The starting design was a 120-residue nanobody modelled against an FeS cluster biogenesis domain-containing protein from Gammaproteobacteria. All structures and outcomes here were computed rather than measured, with each change judged by the predicted interface.

Target sequence: MITVSPAAAEQIRKSAEETDAEGMCLRVAARVTPDEALDYGMGFDDPRDDDLRNTSEGIDIVVAPSSADLLHGTHIDYVQLETGEYNFIFQNPNDPAQKPIKE

Starting nanobody: QVQLQESGGGLVQPGGSLRLSCAASGSLSSDAIMGWYRQDPGKGRELVALIYSDGRTEYAGSVKGRFTISRDNAKNTVYLEMSSLKPEDTAVYYCNAQEWGGGTAGFFFWGQGTQVTVSS

Residues are numbered sequentially along each chain, without an antibody numbering scheme. The nanobody gripped the target's strands through its CDR3 loop. Its W100 lay across target residues A29, A30, R31, D39 and Y40, while its F108 rested on A29, G41 and M42. In between, the binder's T104 met L81, A105 met M42 and F90, and F107 met F88. Backbone hydrogen bonds tied the loop down, joining binder G101 to target Y40, A105 to F88, G106 to Y40 and M42, and F108 to M42.

This design was the first baseline. Every mutant was made from the baseline of the moment and compared with it.

## Mutant 1: positions 103 and 108

G103->S with F108->Y was computed to be unfavorable. G103 had only grazed the target's Y40, F88, I89 and F90, while F108 had covered A29, G41 and M42. The mutant could not be placed reliably. A new hydroxyl may suit that nonpolar patch poorly, but either mutation could have been responsible.

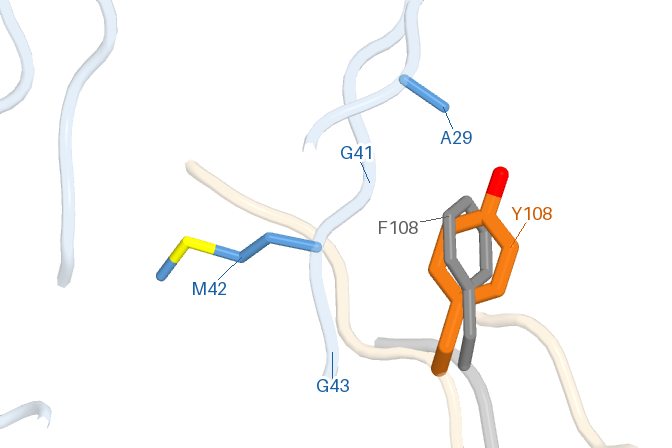
F108->Y near target A29, G41, M42 and G43, with the old side chain in gray, the new one in orange and target residues in blue. In every panel, a dashed line is a polar contact in that particular model; the text counts only contacts that most of the models share.

## Mutant 2: position 103

On its own, G103->Y was computed to be favorable, and it became the baseline. Where glycine had made only glancing contact, tyrosine formed a backbone hydrogen bond with the target's F90. Since that bond does not involve the ring, the gain may have come from replacing a very flexible residue with one more inclined to a strand-like shape.

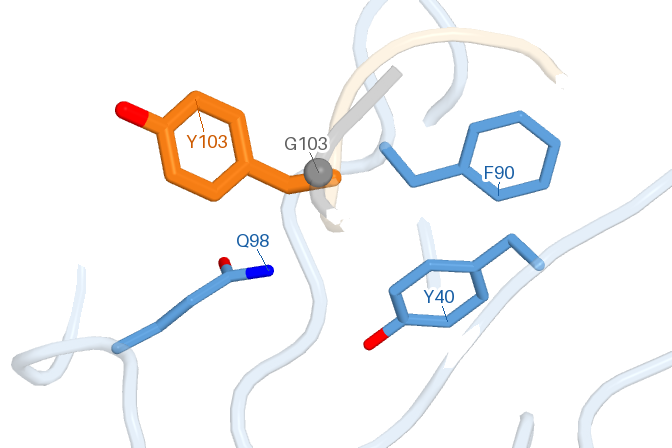
G103->Y beside target Y40, F90 and Q98.

## Mutant 3: positions 103 and 105

Y103->L and A105->P together were computed to be strongly favorable, and both were carried forward. L103 kept the backbone bond to the target's F90 and reached Q98. Position 105 gave up its M42 contact and its backbone bond to F88, as proline nestled against the target's Y40, F88 and F90. Proline stacks well with aromatic rings and stiffens a loop, a plausible benefit, though the two mutations share the credit.

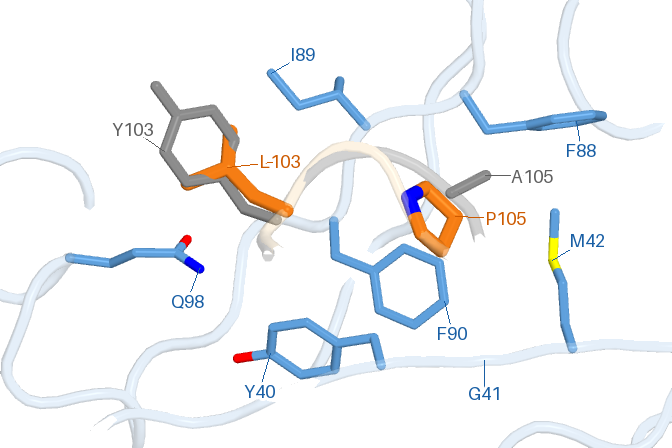
Y103->L and A105->P among target residues including Y40, F88, F90 and Q98.

## Mutant 4: positions 105 and 108

Combining P105->A with F108->W was computed to be strongly unfavorable. Alanine still touched the target's Y40 and F90 but lost F88. Tryptophan kept the backbone bond to M42, gaining contact with the target's R27 and losing G43. The cost may reflect a less filled aromatic cluster, an oversized ring at 108, or both.

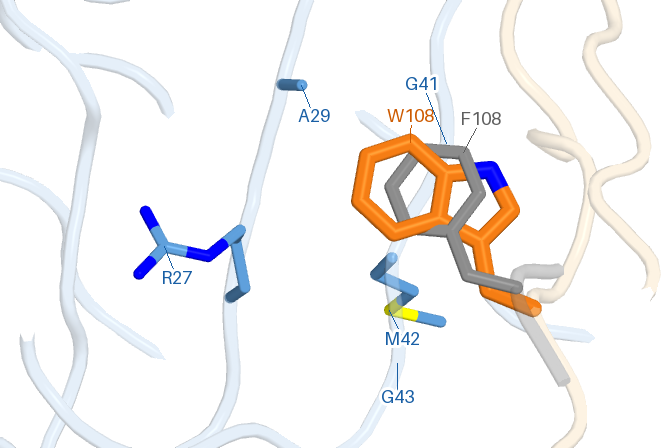
F108->W over target R27, A29, G41, M42 and G43.

## Mutant 5: positions 103 and 106

L103->I plus G106->I was also computed to be highly unfavorable, and no dependable binding mode emerged. L103 had bonded to the target's F90 and touched Q98, while G106 had bonded to the backbones of Y40 and M42. A branched side chain may be hard to fit where glycine approached the strand so closely, although this pair did not isolate that effect.

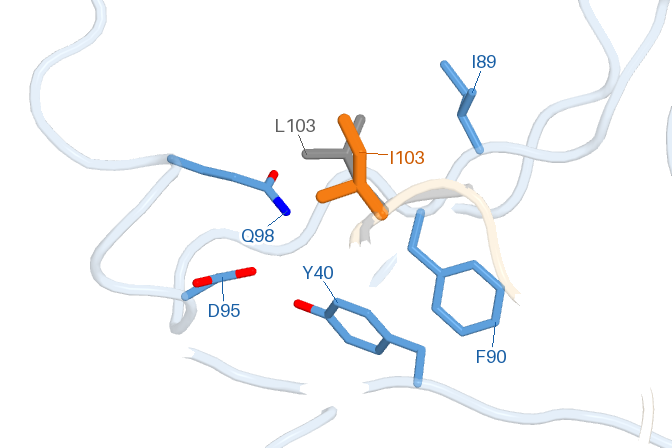
L103->I with target Y40, I89, F90, D95 and Q98.

## Mutant 6: positions 103 and 104

The mutations L103->Y and T104->E were computed to be favorable, and this mutant became the baseline. Tyrosine kept the backbone bond to the target's F90 and leaned on I89 instead of Q98. Glutamate preserved threonine's contact with the target's L81 and added a hydrogen bond to N87. Its nonpolar stem and polar tip seem suited to that mixed surface, but either mutation may have supplied the gain.

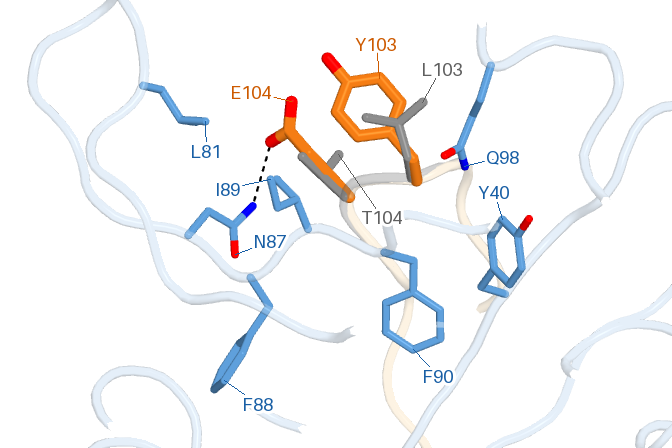
L103->Y and T104->E near target residues including L81, N87, I89 and F90.

## Mutant 7: positions 104 and 108

Two methionines, E104->M and F108->M, were computed to be very unfavorable, leaving the nanobody's position uncertain. Methionine lacks the carboxylate that could bond to the target's N87. It is also a flexible substitute for the flat ring that had covered A29 and G41 through G43. Either loss might have loosened the loop.

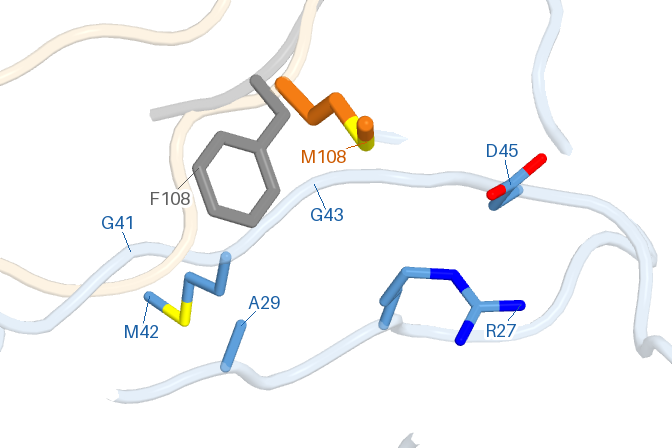
F108->M laid onto the baseline pose, near target R27, A29, G41, M42, G43 and D45.

## Mutant 8: positions 103 and 108

For Y103->I with F108->Y, the result was computed to be strongly unfavorable. Isoleucine retained tyrosine's contacts with the target's I89 and F90. Y108 kept its hold on M42 and G43 but left A29 and G41 for R27. Elsewhere, binder W100 picked up G41, and framework residue W110 stopped resting against the target's D45. These shifts suggest that the hydroxyl displaced the ring, without clearing I103 of blame.

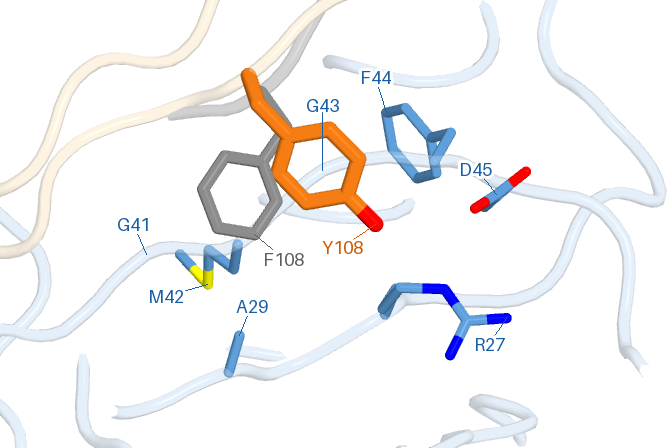
F108->Y among target residues including R27, A29, G41, M42 and G43.

## Mutant 9: position 56

The single CDR2 mutation R56->S was computed to be strongly unfavorable, and the complex could no longer be modelled with confidence. R56 had made no consistent contact with the target, so the contacts do not explain this result.

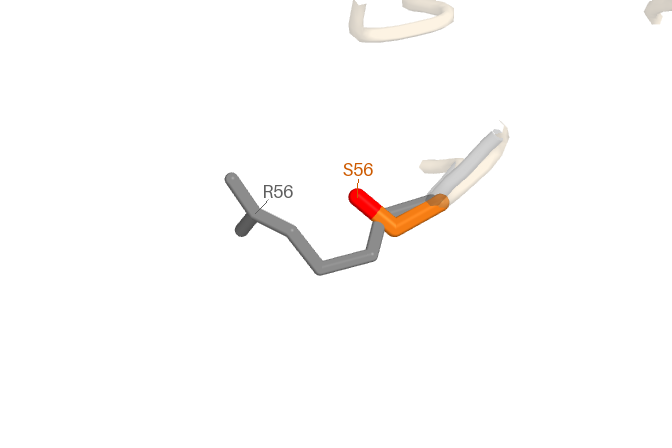
R56->S laid onto the baseline pose, with no target residue close enough to draw.

## Mutant 10: positions 100 and 106

Pairing W100->D with G106->L was computed to be highly unfavorable and gave no trustworthy placement. Aspartate would cover little of tryptophan's broad footprint and would bring a negative charge near the target's D39. Leucine, meanwhile, would add bulk where G106 had bonded to the target's Y40 and M42. Both are plausible causes.

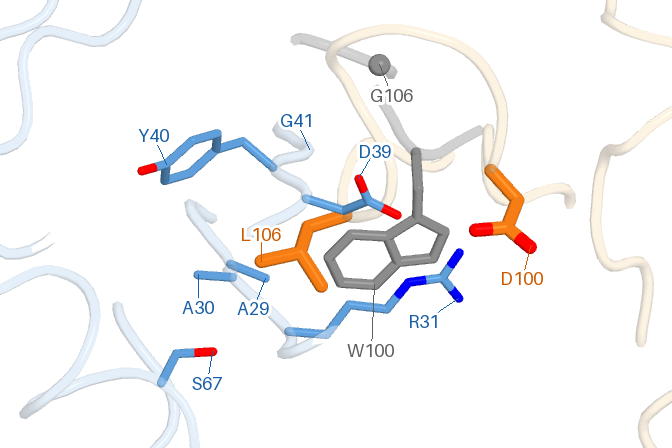
W100->D and G106->L laid onto the baseline pose, near target residues including A29, R31, D39, Y40 and G41.

## Mutant 11: positions 99 and 108

E99->K alongside F108->N was computed to be very unfavorable, again with no settled arrangement. E99 had merely brushed the target's Y40 and G41, whereas F108 had lain across A29 and G41 through G43. A small polar amide seems a poor replacement for that ring, though the charge reversal at 99 may also have mattered.

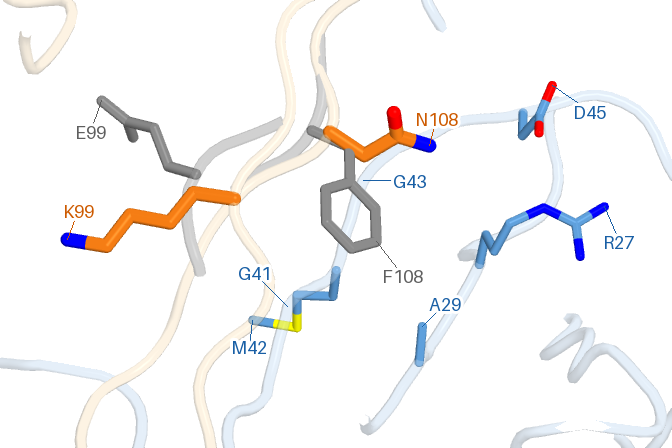
F108->N and E99->K laid onto the baseline pose, near target R27, A29, G41, M42, G43 and D45.

## Mutant 12: position 106

G106->A, which adds just a methyl group, was computed to be strongly unfavorable. The backbone bonds to the target's Y40 and M42 survived, while binder W110 switched its hydrogen bond from the target's D45 to the backbone of F44. That modest rearrangement hardly explains so large a penalty. Position 106 probably needs glycine's small size or backbone freedom, which would also fit the isoleucine and leucine mutants.

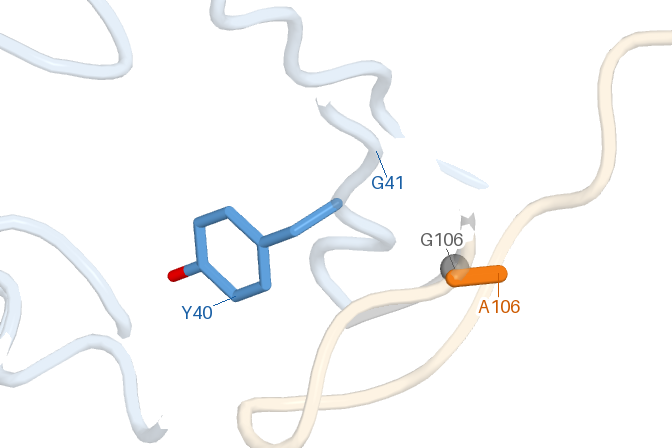
G106->A beside target Y40 and G41.

## Mutant 13: positions 105 and 108

Together, P105->F and F108->L were computed to be highly unfavorable, and the model found no convincing fit. Phenylalanine would lift proline's constraint on the loop and could crowd the target's Y40, F88 and F90. Leucine would keep position 108 hydrophobic but remove the flat face that had covered A29 and G41. Their effects could not be separated.

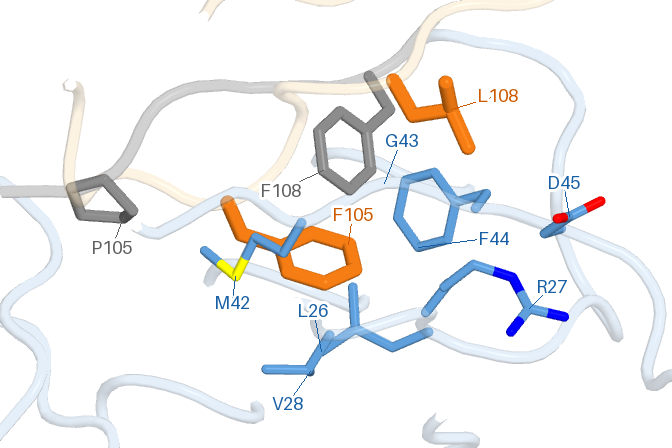
P105->F and F108->L laid onto the baseline pose, near target residues including R27, M42, G43 and F44.

## Mutant 14: positions 100 and 103

W100->F with Y103->R was computed to be roughly neutral, so the baseline stayed. Phenylalanine covered most of tryptophan's patch, exchanging the target's A30 for G41. Arginine lost the target's I89 but kept the backbone bond to F90 and added another hydrogen bond to that residue's backbone. Binder E104 took up contact with I89, and W110 left D45 for the F44 backbone. Both positions appear to allow some variation, unless a gain masked a loss.

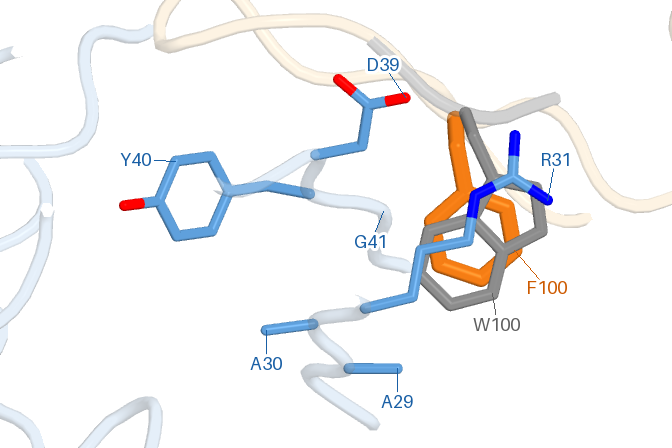
W100->F against target A29, A30, R31, D39, Y40 and G41.

## Mutant 15: positions 102 and 103

G102->K and Y103->L were computed to be strongly unfavorable. G102 had skimmed the target's L38 and Y40, and lysine now lay against D39. L103 lost the I89 contact and the F90 bond, only grazing F88. Binder E104 left L81, while W100 gained G41 and P105 gained M42. Leucine had kept the F90 bond in earlier designs, so the lysine may have pulled the loop out of position.

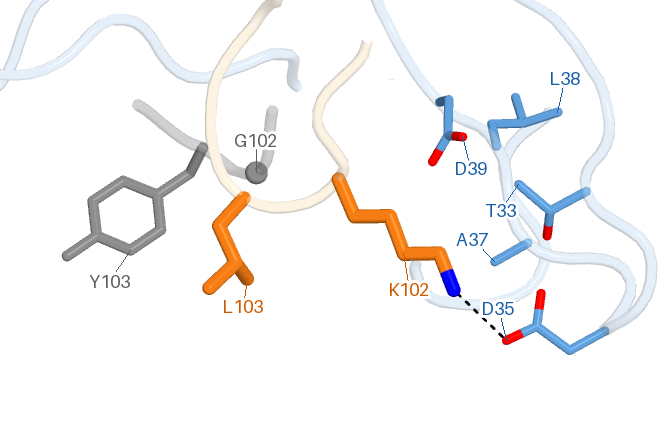
Y103->L and G102->K, with the old binder laid onto the new pose, near target T33, D35, A37, L38 and D39.

## Mutant 16: positions 101 and 108

The combination of G101->R and F108->N was computed to be very unfavorable, with the binding mode unresolved. G101 had bonded to the backbone of the target's Y40, and F108 to that of M42. Arginine might crowd the first site, while asparagine would strip the second of its hydrophobic cover, so neither can be singled out.

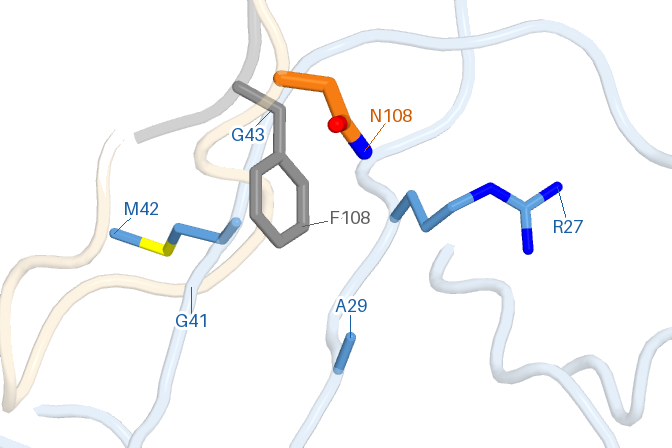
F108->N laid onto the baseline pose, near target R27, A29, G41, M42 and G43.

## Mutant 17: positions 99 and 101

Introducing E99->Y and G101->F was computed to be strongly unfavorable, and no reliable complex was predicted. Both rings were added beside the target's Y40, which E99 had lightly touched and G101 had hydrogen-bonded. There may be too little room for them, but G101 was never changed alone.

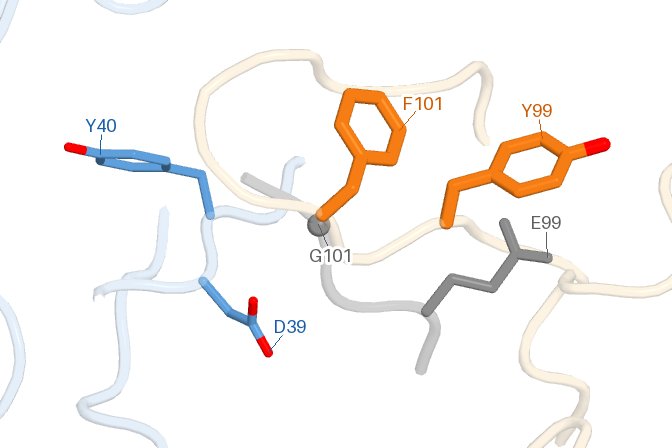
G101->F and E99->Y near target D39 and Y40.

## What the predictions favor

The best design was mutant 6, which differed from the start by G103->Y, T104->E and A105->P. It was computed to be far more favorable than the starting nanobody, with a moderately confident predicted interface.

Final nanobody: QVQLQESGGGLVQPGGSLRLSCAASGSLSSDAIMGWYRQDPGKGRELVALIYSDGRTEYAGSVKGRFTISRDNAKNTVYLEMSSLKPEDTAVYYCNAQEWGGYEPGFFFWGQGTQVTVSS

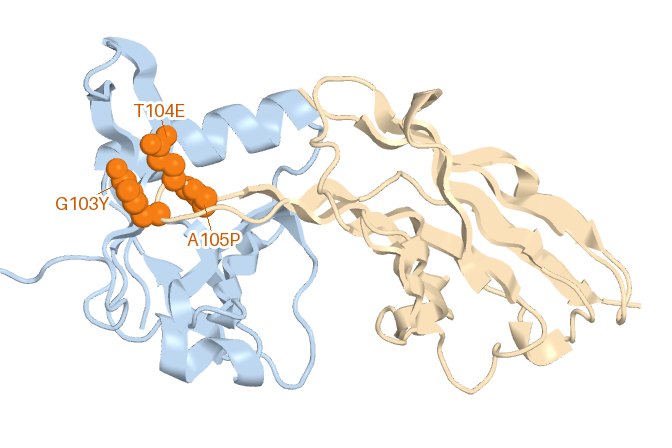
The final complex, with the target in pale blue, the binder in pale orange and side chains that differ from the start as orange spheres.

The predictions favor a CDR3 whose backbone bonds to the target's Y40, M42 and F90, with aromatic side chains covering the adjacent surface. At binder position 100, that means tryptophan or possibly phenylalanine over A29, R31, D39 and Y40. At 108, it means phenylalanine over A29 and G41 through G43. Every replacement there fared worse, though always alongside another mutation.

Between those anchors, the models favor proline at 105 against the target's Y40, F88 and F90, and glutamate at 104 reaching L81 and N87, both introduced in paired changes. Position 103 improved on going from glycine to tyrosine, and leucine and arginine also appeared in well-scoring designs that kept the F90 bond. The binder's F107, against M42 and F88, and W110, against D45, completed the interface but were never varied.

The clearest thing to avoid is a side chain at 106, where even alanine was computed to be costly. Bulky residues at 101 and 102 also look risky, on weaker evidence. Finally, the predictions favor keeping the binder's R56, even though it had no lasting contact with the target.